Interviewer: The target is a hemerythrin-like domain-containing protein from Burkholderiales: MPNIPKWSHSLSVRNPRLDEQHIILIELSKELVELVARGPSTDEPIHRLLKEFSDYARRHDELEEGLLAANDCPTLAEHRRVHRAAEAELDRWMASASTESLDRKALVAYFQGWMEHHLTETDMPVSGYMHD

The starting binder is a nanobody: EVQLLESGGGEVQPGGSLRLSCAASGFTIGERAMSWYRQAPGKQREWVSTIFRRGVKLYAESVKGRFTISRDNAKNTLYLQMSSLRAEDTAVYYCARNKYRYDIRDPDGIDVWGQGTLVTVKP

Folding the sequences together gives this model.
Amino acid sequence: MPNIPKWSHSLSVRNPRLDEQHIILIELSKELVELVARGPSTDEPIHRLLKEFSDYARRHDELEEGLLAANDCPTLAEHRRVHRAAEAELDRWMASASTESLDRKALVAYFQGWMEHHLTETDMPVSGYMHD
Amino acid sequence: EVQLLESGGGEVQPGGSLRLSCAASGFTIGERAMSWYRQAPGKQREWVSTIFRRGVKLYAESVKGRFTISRDNAKNTLYLQMSSLRAEDTAVYYCARNKYRYDIRDPDGIDVWGQGTLVTVKP
Repeated sequence: MPNIPKWSHSLSVRNPRLDEQHIILIELSKELVELVARGPSTDEPIHRLLKEFSDYARRHDELEEGLLAANDCPTLAEHRRVHRAAEAELDRWMASASTESLDRKALVAYFQGWMEHHLTETDMPVSGYMHD
Repeated sequence: EVQLLESGGGEVQPGGSLRLSCAASGFTIGERAMSWYRQAPGKQREWVSTIFRRGVKLYAESVKGRFTISRDNAKNTLYLQMSSLRAEDTAVYYCARNKYRYDIRDPDGIDVWGQGTLVTVKP
């Protein structure tokens, strides 16, 4: 069952800057799950944290894609498509939160799997192209 | 008012040890990522170490194995334990509170700085 991982060096993509950004994303994901568990009376605080996560994830994705491009990663286009799809999913979550129609259980399930999908399934297969 | 106040700096021989403290007020230290930076004479301020909210610790390569970041949430205080000090560790050391959404090594990603405490390692 996917869950938000505790950081360890086994999750490294061997780029210290990207690793640090992954730690920040893990921390934000855990904050979001904890916030939902506290049961806020409106979706507003969840929307704010979703926006923080989404803004940071976009900047992170841009750095990854820049490194992959500079290192001639042969699957860069697929990597970009995966990033755009994940960003669109976050936009849909934010829209739901902004209209007080958020499915909180589904959101928690999404974030419990987010980092494993991003790291294990998307980044680690191409980590050889993420060097500076 | 949010403030960070460093102490524990001083003069030390090579190979010696010091513990720096940073008392925080106006916010709860355990709710934020916190960092140490340092600035040697004539150089830019450089990142030394960060402790994240949930206890993950990162260090600059130059201090790994010699420095330990920690905090005491009950005292609202951040620490830097420095050992095996070298002349190149001579600097003013700053306690810093990290913003979200910035790289930890980017000083623009700091929203509160302390006043600094001087560490001098004799040549």

Where do they meet?

Designer: On target helices that mix acidic residues, including Glu20, Glu27, Glu31, Glu34 and Glu52, with hydrophobic ones such as Ile23 and Ile24. The binder reaches them with its CDR2 and CDR3 loops. Numbering is sequential along each chain, not an antibody scheme. All structures and binding effects here are computed, and only experiments could confirm them.

Interviewer: Would R53Y/R54Y be worth keeping?

Designer: No, predicted binding declines sharply. In CDR2, Arg53 forms a salt bridge with target Glu31, and Arg54 with target Glu27 and Glu34. Tyrosines cannot supply that positive charge, which may be why no reliable pose emerges.

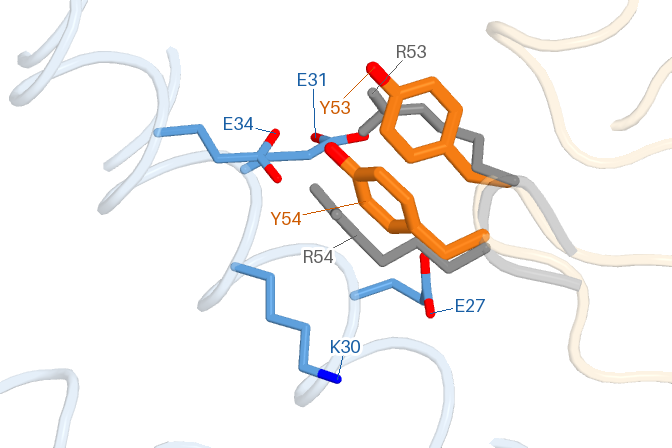
R53Y/R54Y overlaid on the earlier pose, with old side chains gray, new ones orange, and target Glu27, Lys30, Glu31 and Glu34 blue. Only one of the repeated predictions is pictured each time, with dashes for its possible hydrogen bonds; the text counts only contacts that most of the models share.

Interviewer: True or false: R54K/R101Q/R105P binds about as well as the start.

Designer: False; it is predicted to bind far worse, with no dependable placement. Lysine keeps the charge at 54 with less reach, while CDR3 loses the arginines pairing with target Glu52 and Glu20. Proline may also distort the loop.

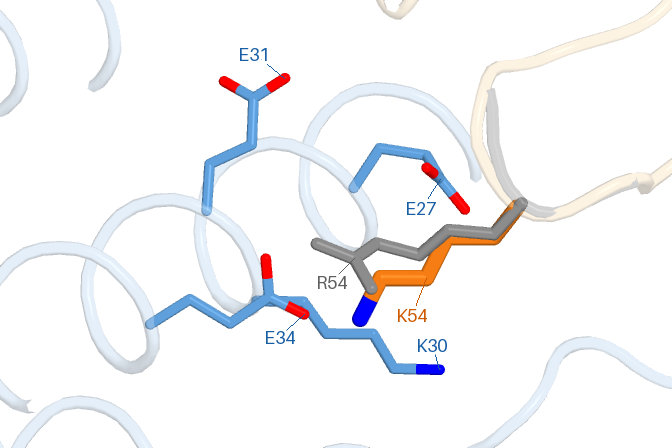
R54K overlaid on the earlier pose, beside target Glu27, Lys30, Glu31 and Glu34.

Interviewer: Does L58F/R101V/Y102L make the binder stick better?

Designer: Yes, far better in the predictions, and it becomes the working design. Phe58 keeps leucine's contacts with target Glu20 and Ile23 and adds Ile24. Val101 gives up the bridge to target Glu52 and rests against Asp55, but binder Arg53 takes over that bridge. Leu102, like the tyrosine, only grazes target Tyr56. Broader hydrophobic packing may help, though no mutation earns sole credit.

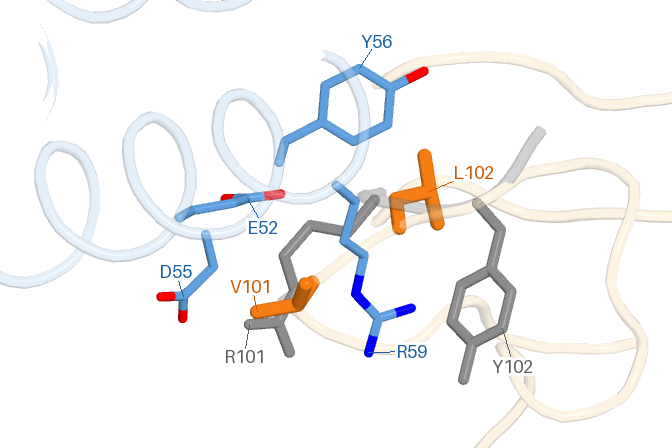
R101V/Y102L with target Glu52, Asp55, Tyr56 and Arg59.

Interviewer: Does R54N/R105Q leave affinity intact?

Designer: No, computed affinity drops steeply and the pose becomes uncertain. Neutral amides probably cannot replace the salt bridges from Arg54 to target Glu27 and Glu34, or from Arg105 to target Glu20.

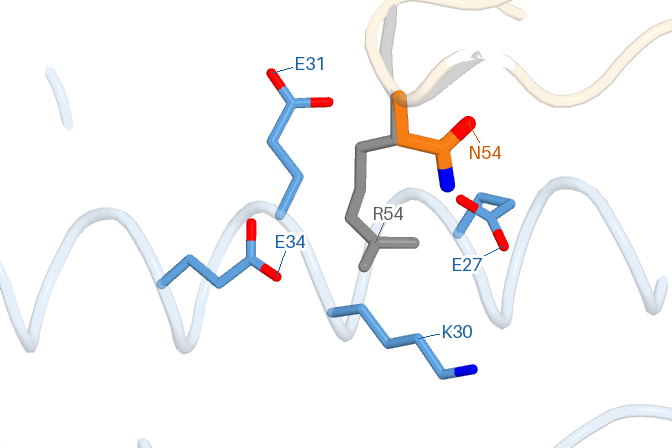
R54N overlaid on the earlier pose, near target Glu27 and Glu34.

Interviewer: How would binding shift with F52Q/R105L?

Designer: It is expected to weaken greatly, with no trustworthy pose. Phe52 lies against target Ile24 and Leu28, and Arg105 pairs with target Glu20. Putting a polar group by the hydrophobic patch and a hydrocarbon by the acid plausibly mismatches both.

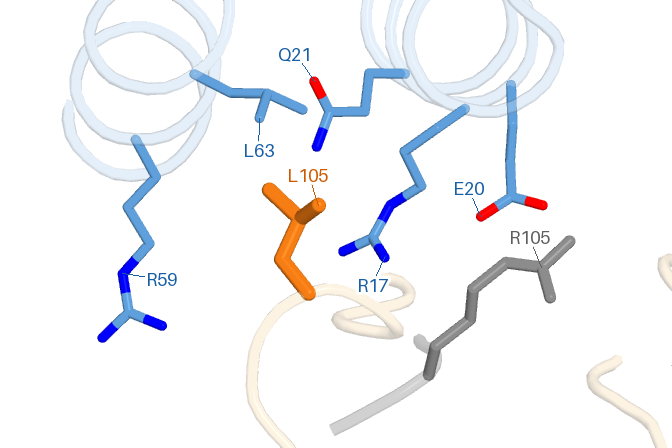
R105L overlaid on the earlier pose, near target Arg17, Glu20 and Gln21.

Interviewer: Is E31D/Y100G worth adopting?

Designer: Not especially; predicted binding barely changes, so the working design stays. Binder position 31 makes no lasting contact either way. Glycine loses Tyr100's hydrogen bonds to the backbone of target Arg48 and Glu52, but a new bridge from binder Asp103 to target Arg59 may compensate.

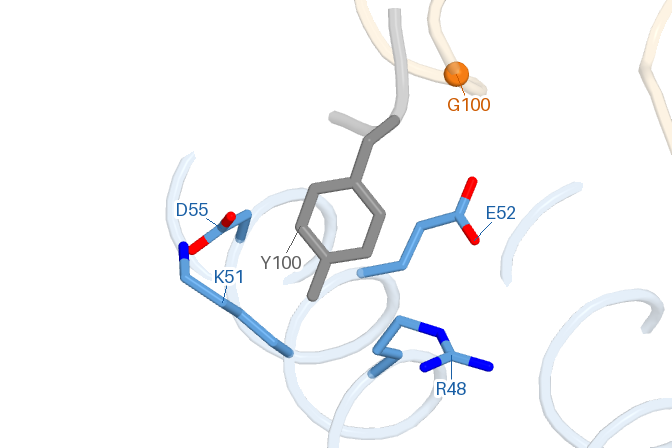
Y100G with target Arg48, Lys51, Glu52 and Asp55.

Interviewer: F52W/R53F/Y100M and the working design bind about equally. True or false?

Designer: False; modelled binding is worse. Trp52 keeps contact with target Ile24 but loses Leu28. Phe53 still touches target Glu31, without arginine's bridges to it and Glu52. Met100 trades hydrogen bonds for packing against target Tyr56. The new contacts apparently do not repay the losses.

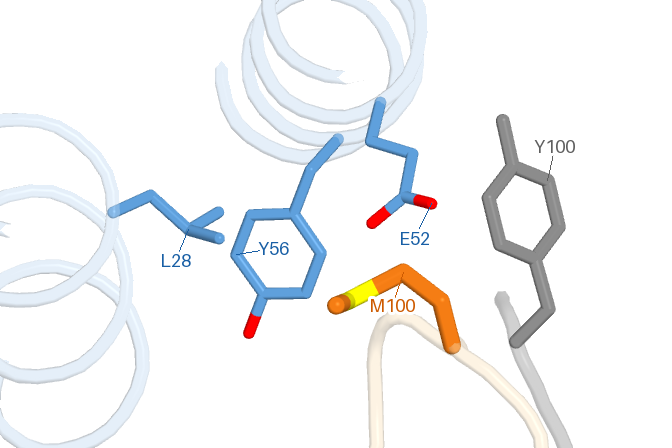
Y100M with target Leu28, Glu52 and Tyr56, the old binder overlaid on the new pose.

Interviewer: Does V101T/D103G tighten the grip?

Designer: No, predicted binding is far worse. Thr101 leaves target Asp55 to touch Ile24 and hydrogen-bond with Glu52, while Gly103 loses aspartate's bridge to target Arg17. That loss, or a floppier loop, could outweigh the gains.

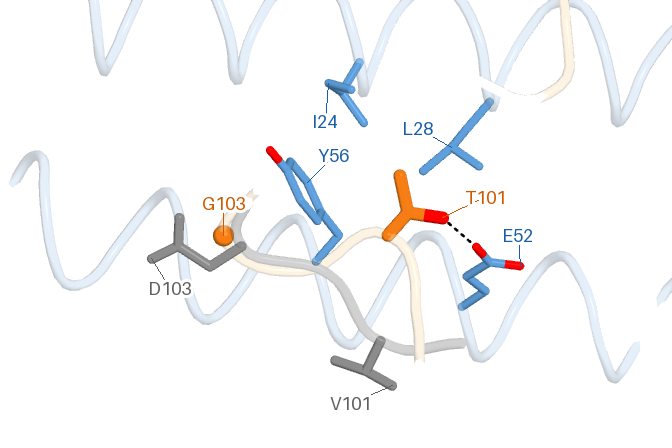
V101T/D103G with target Ile24, Leu28, Glu52 and Tyr56, the old binder overlaid on the new pose.

Interviewer: Does affinity hold with R53N/D103R?

Designer: No, it is computed to fall heavily, leaving no convincing pose. Asn53 lacks the charge that pairs with target Glu31 and Glu52. Arg103 puts a positive charge where aspartate pairs with target Arg17, probably turning attraction into repulsion.

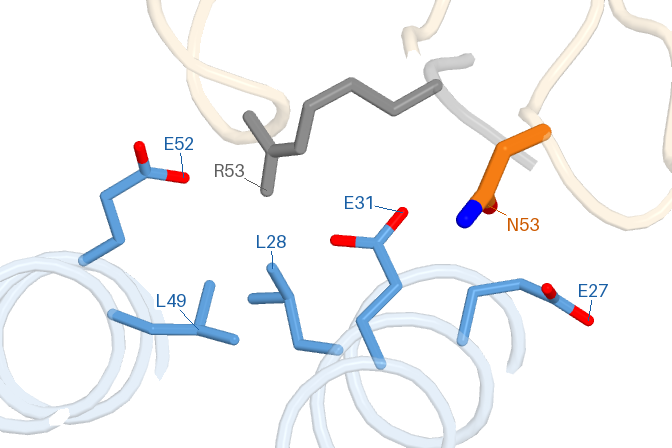
R53N with target Glu27, Leu28, Glu31, Leu49 and Glu52.

Interviewer: What would G30S/F52L do to binding?

Designer: It is predicted to strengthen, and both mutations join the working design. Binder position 30, in CDR1, has no stable contact before or after. Leu52 stays against target Ile24 and exchanges Leu28 for Glu27. A smaller hydrophobic side chain may fit more easily, but this round does not isolate it.

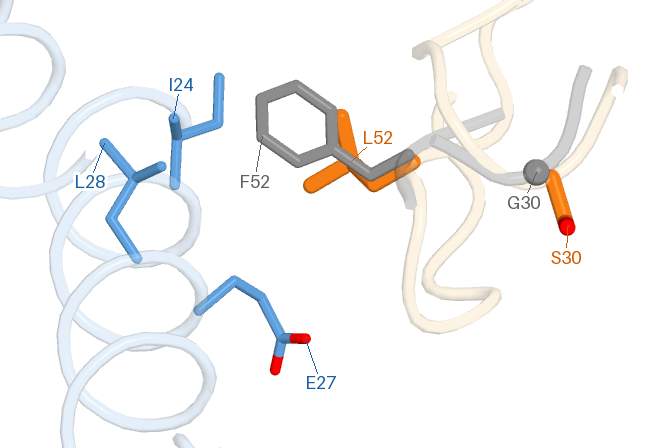
G30S/F52L with target Ile24, Glu27 and Leu28.

Interviewer: Would R54H/F58K be worth keeping?

Designer: No, expected binding declines severely, and the binder cannot be placed reliably. Histidine is shorter than arginine and mostly neutral, so probably a poor partner for target Glu27 and Glu34. Lys58 brings a charge where phenylalanine covers target Ile23 and Ile24.

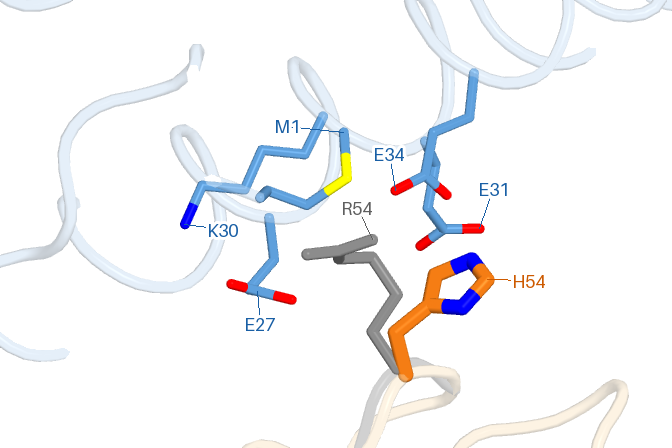
R54H overlaid on the earlier pose, near target Glu27, Lys30, Glu31 and Glu34.

Interviewer: True or false: A33V/Y100G binds about as well as the working design.

Designer: False; it is predicted to bind better and is carried forward. Neither residue at binder position 33 steadily touches the target, and Gly100 only brushes target Glu52, where tyrosine packs. These contacts do not explain the gain. Y100G also appears in the earlier neutral round, but on a different background, so Val33 cannot take the credit alone.

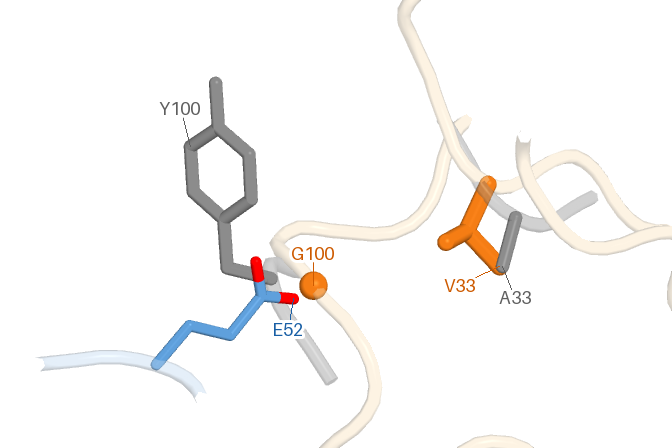
A33V/Y100G with target Glu52.

Interviewer: Does N98H/V101F make it stick better?

Designer: No, modelled binding is worse. Binder position 98 has no persistent contact either way. By now Val101 nestles among target Ile24, Leu28, Glu52 and Tyr56, with a backbone hydrogen bond to Glu52. Phenylalanine keeps all of that except the Tyr56 contact, suggesting that extra bulk offers nothing here.

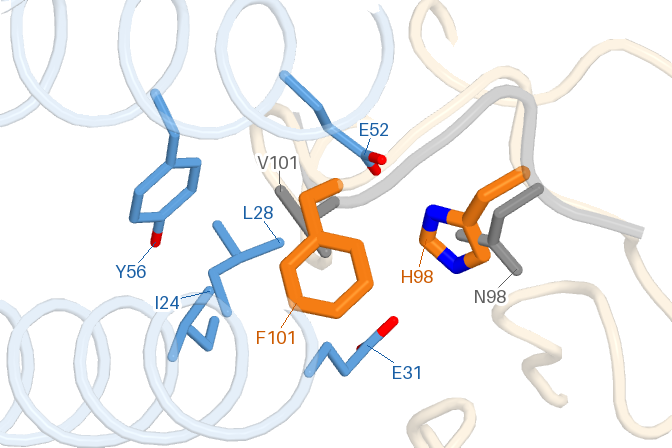
N98H/V101F with target Ile24, Leu28, Glu31, Glu52 and Tyr56.

Interviewer: Does R54N/L102D preserve affinity?

Designer: No, predicted affinity drops a long way. Asn54 hydrogen-bonds to target Glu27 but loses the bridges to it and Glu34. Asp102 gives up leucine's packing against target Tyr56 and pairs with target Arg59, while binder Asp103 loses that same partner. The new bridge thus seems merely to replace an existing one.

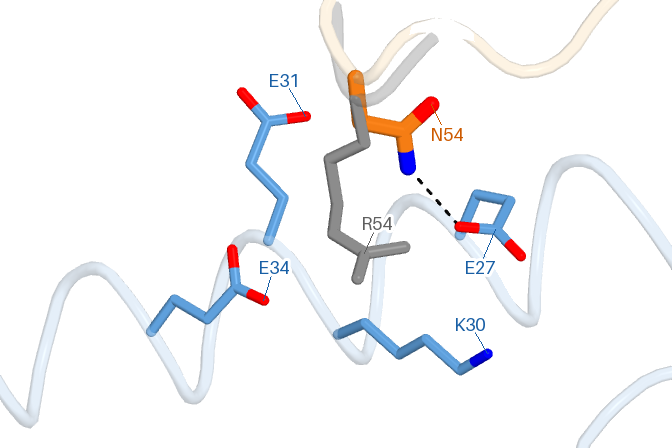
R54N with target Glu27, Lys30, Glu31 and Glu34.

Interviewer: How would binding shift with R53H/V101T?

Designer: It is expected to weaken greatly. His53 offers only a hydrogen bond to target Glu31, in place of bridges to Glu31 and Glu52. Thr101, valine-sized but polar, loses the snug packing and just skims target Tyr56 and Arg59. Either change could be responsible.

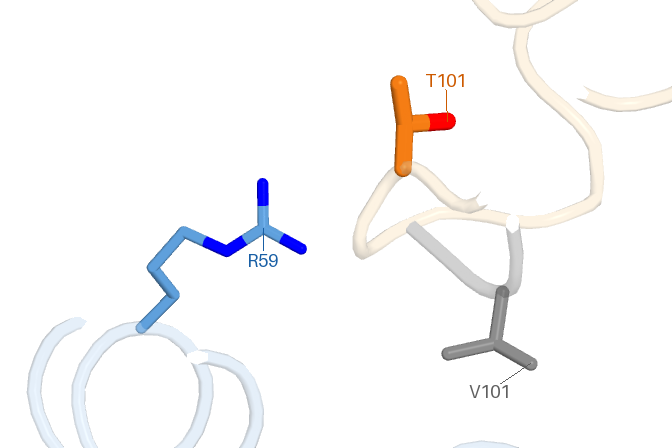
V101T with target Arg59, the old binder overlaid on the new pose.

Interviewer: Which design comes out best overall?

Designer: The one carrying G30S/A33V/F52L/L58F/Y100G/R101V/Y102L. It has a confidently modelled interface and is predicted to bind far better than the start: EVQLLESGGGEVQPGGSLRLSCAASGFTISERVMSWYRQAPGKQREWVSTILRRGVKFYAESVKGRFTISRDNAKNTLYLQMSSLRAEDTAVYYCARNKGVLDIRDPDGIDVWGQGTLVTVKP

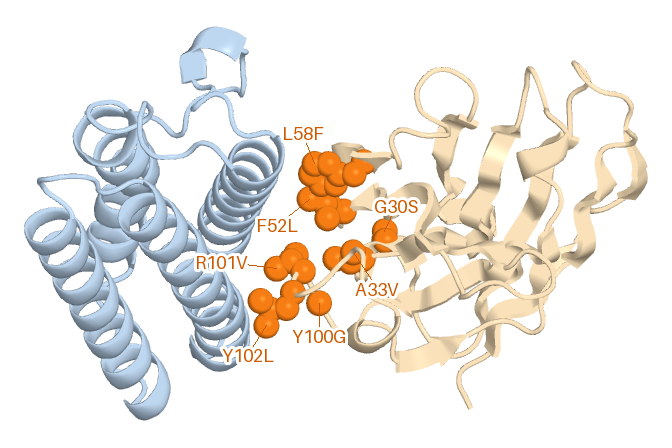
The final complex, with the target pale blue, the binder pale orange, and side chains that differ from the start as orange spheres.

Interviewer: So what does this target want from a binder?

Designer: The predictions favor charge pairing around a hydrophobic center. Long, positive side chains meet the acids: Arg53 for target Glu31 and Glu52, Arg54 for target Glu27 and Glu34, and Arg105 for target Glu20. An acid at binder position 103 answers target Arg59.

For packing, they favor aromatic Phe58 over target Ile23 and Ile24, compact Val101 against target Ile24, Leu28 and Tyr56, and leucines at binder positions 52 and 102. They argue against replacing those arginines or Asp103, adding bulk at 52 or 101, or making the packing residues polar. Because every round combines mutations, each single-position preference remains an inference.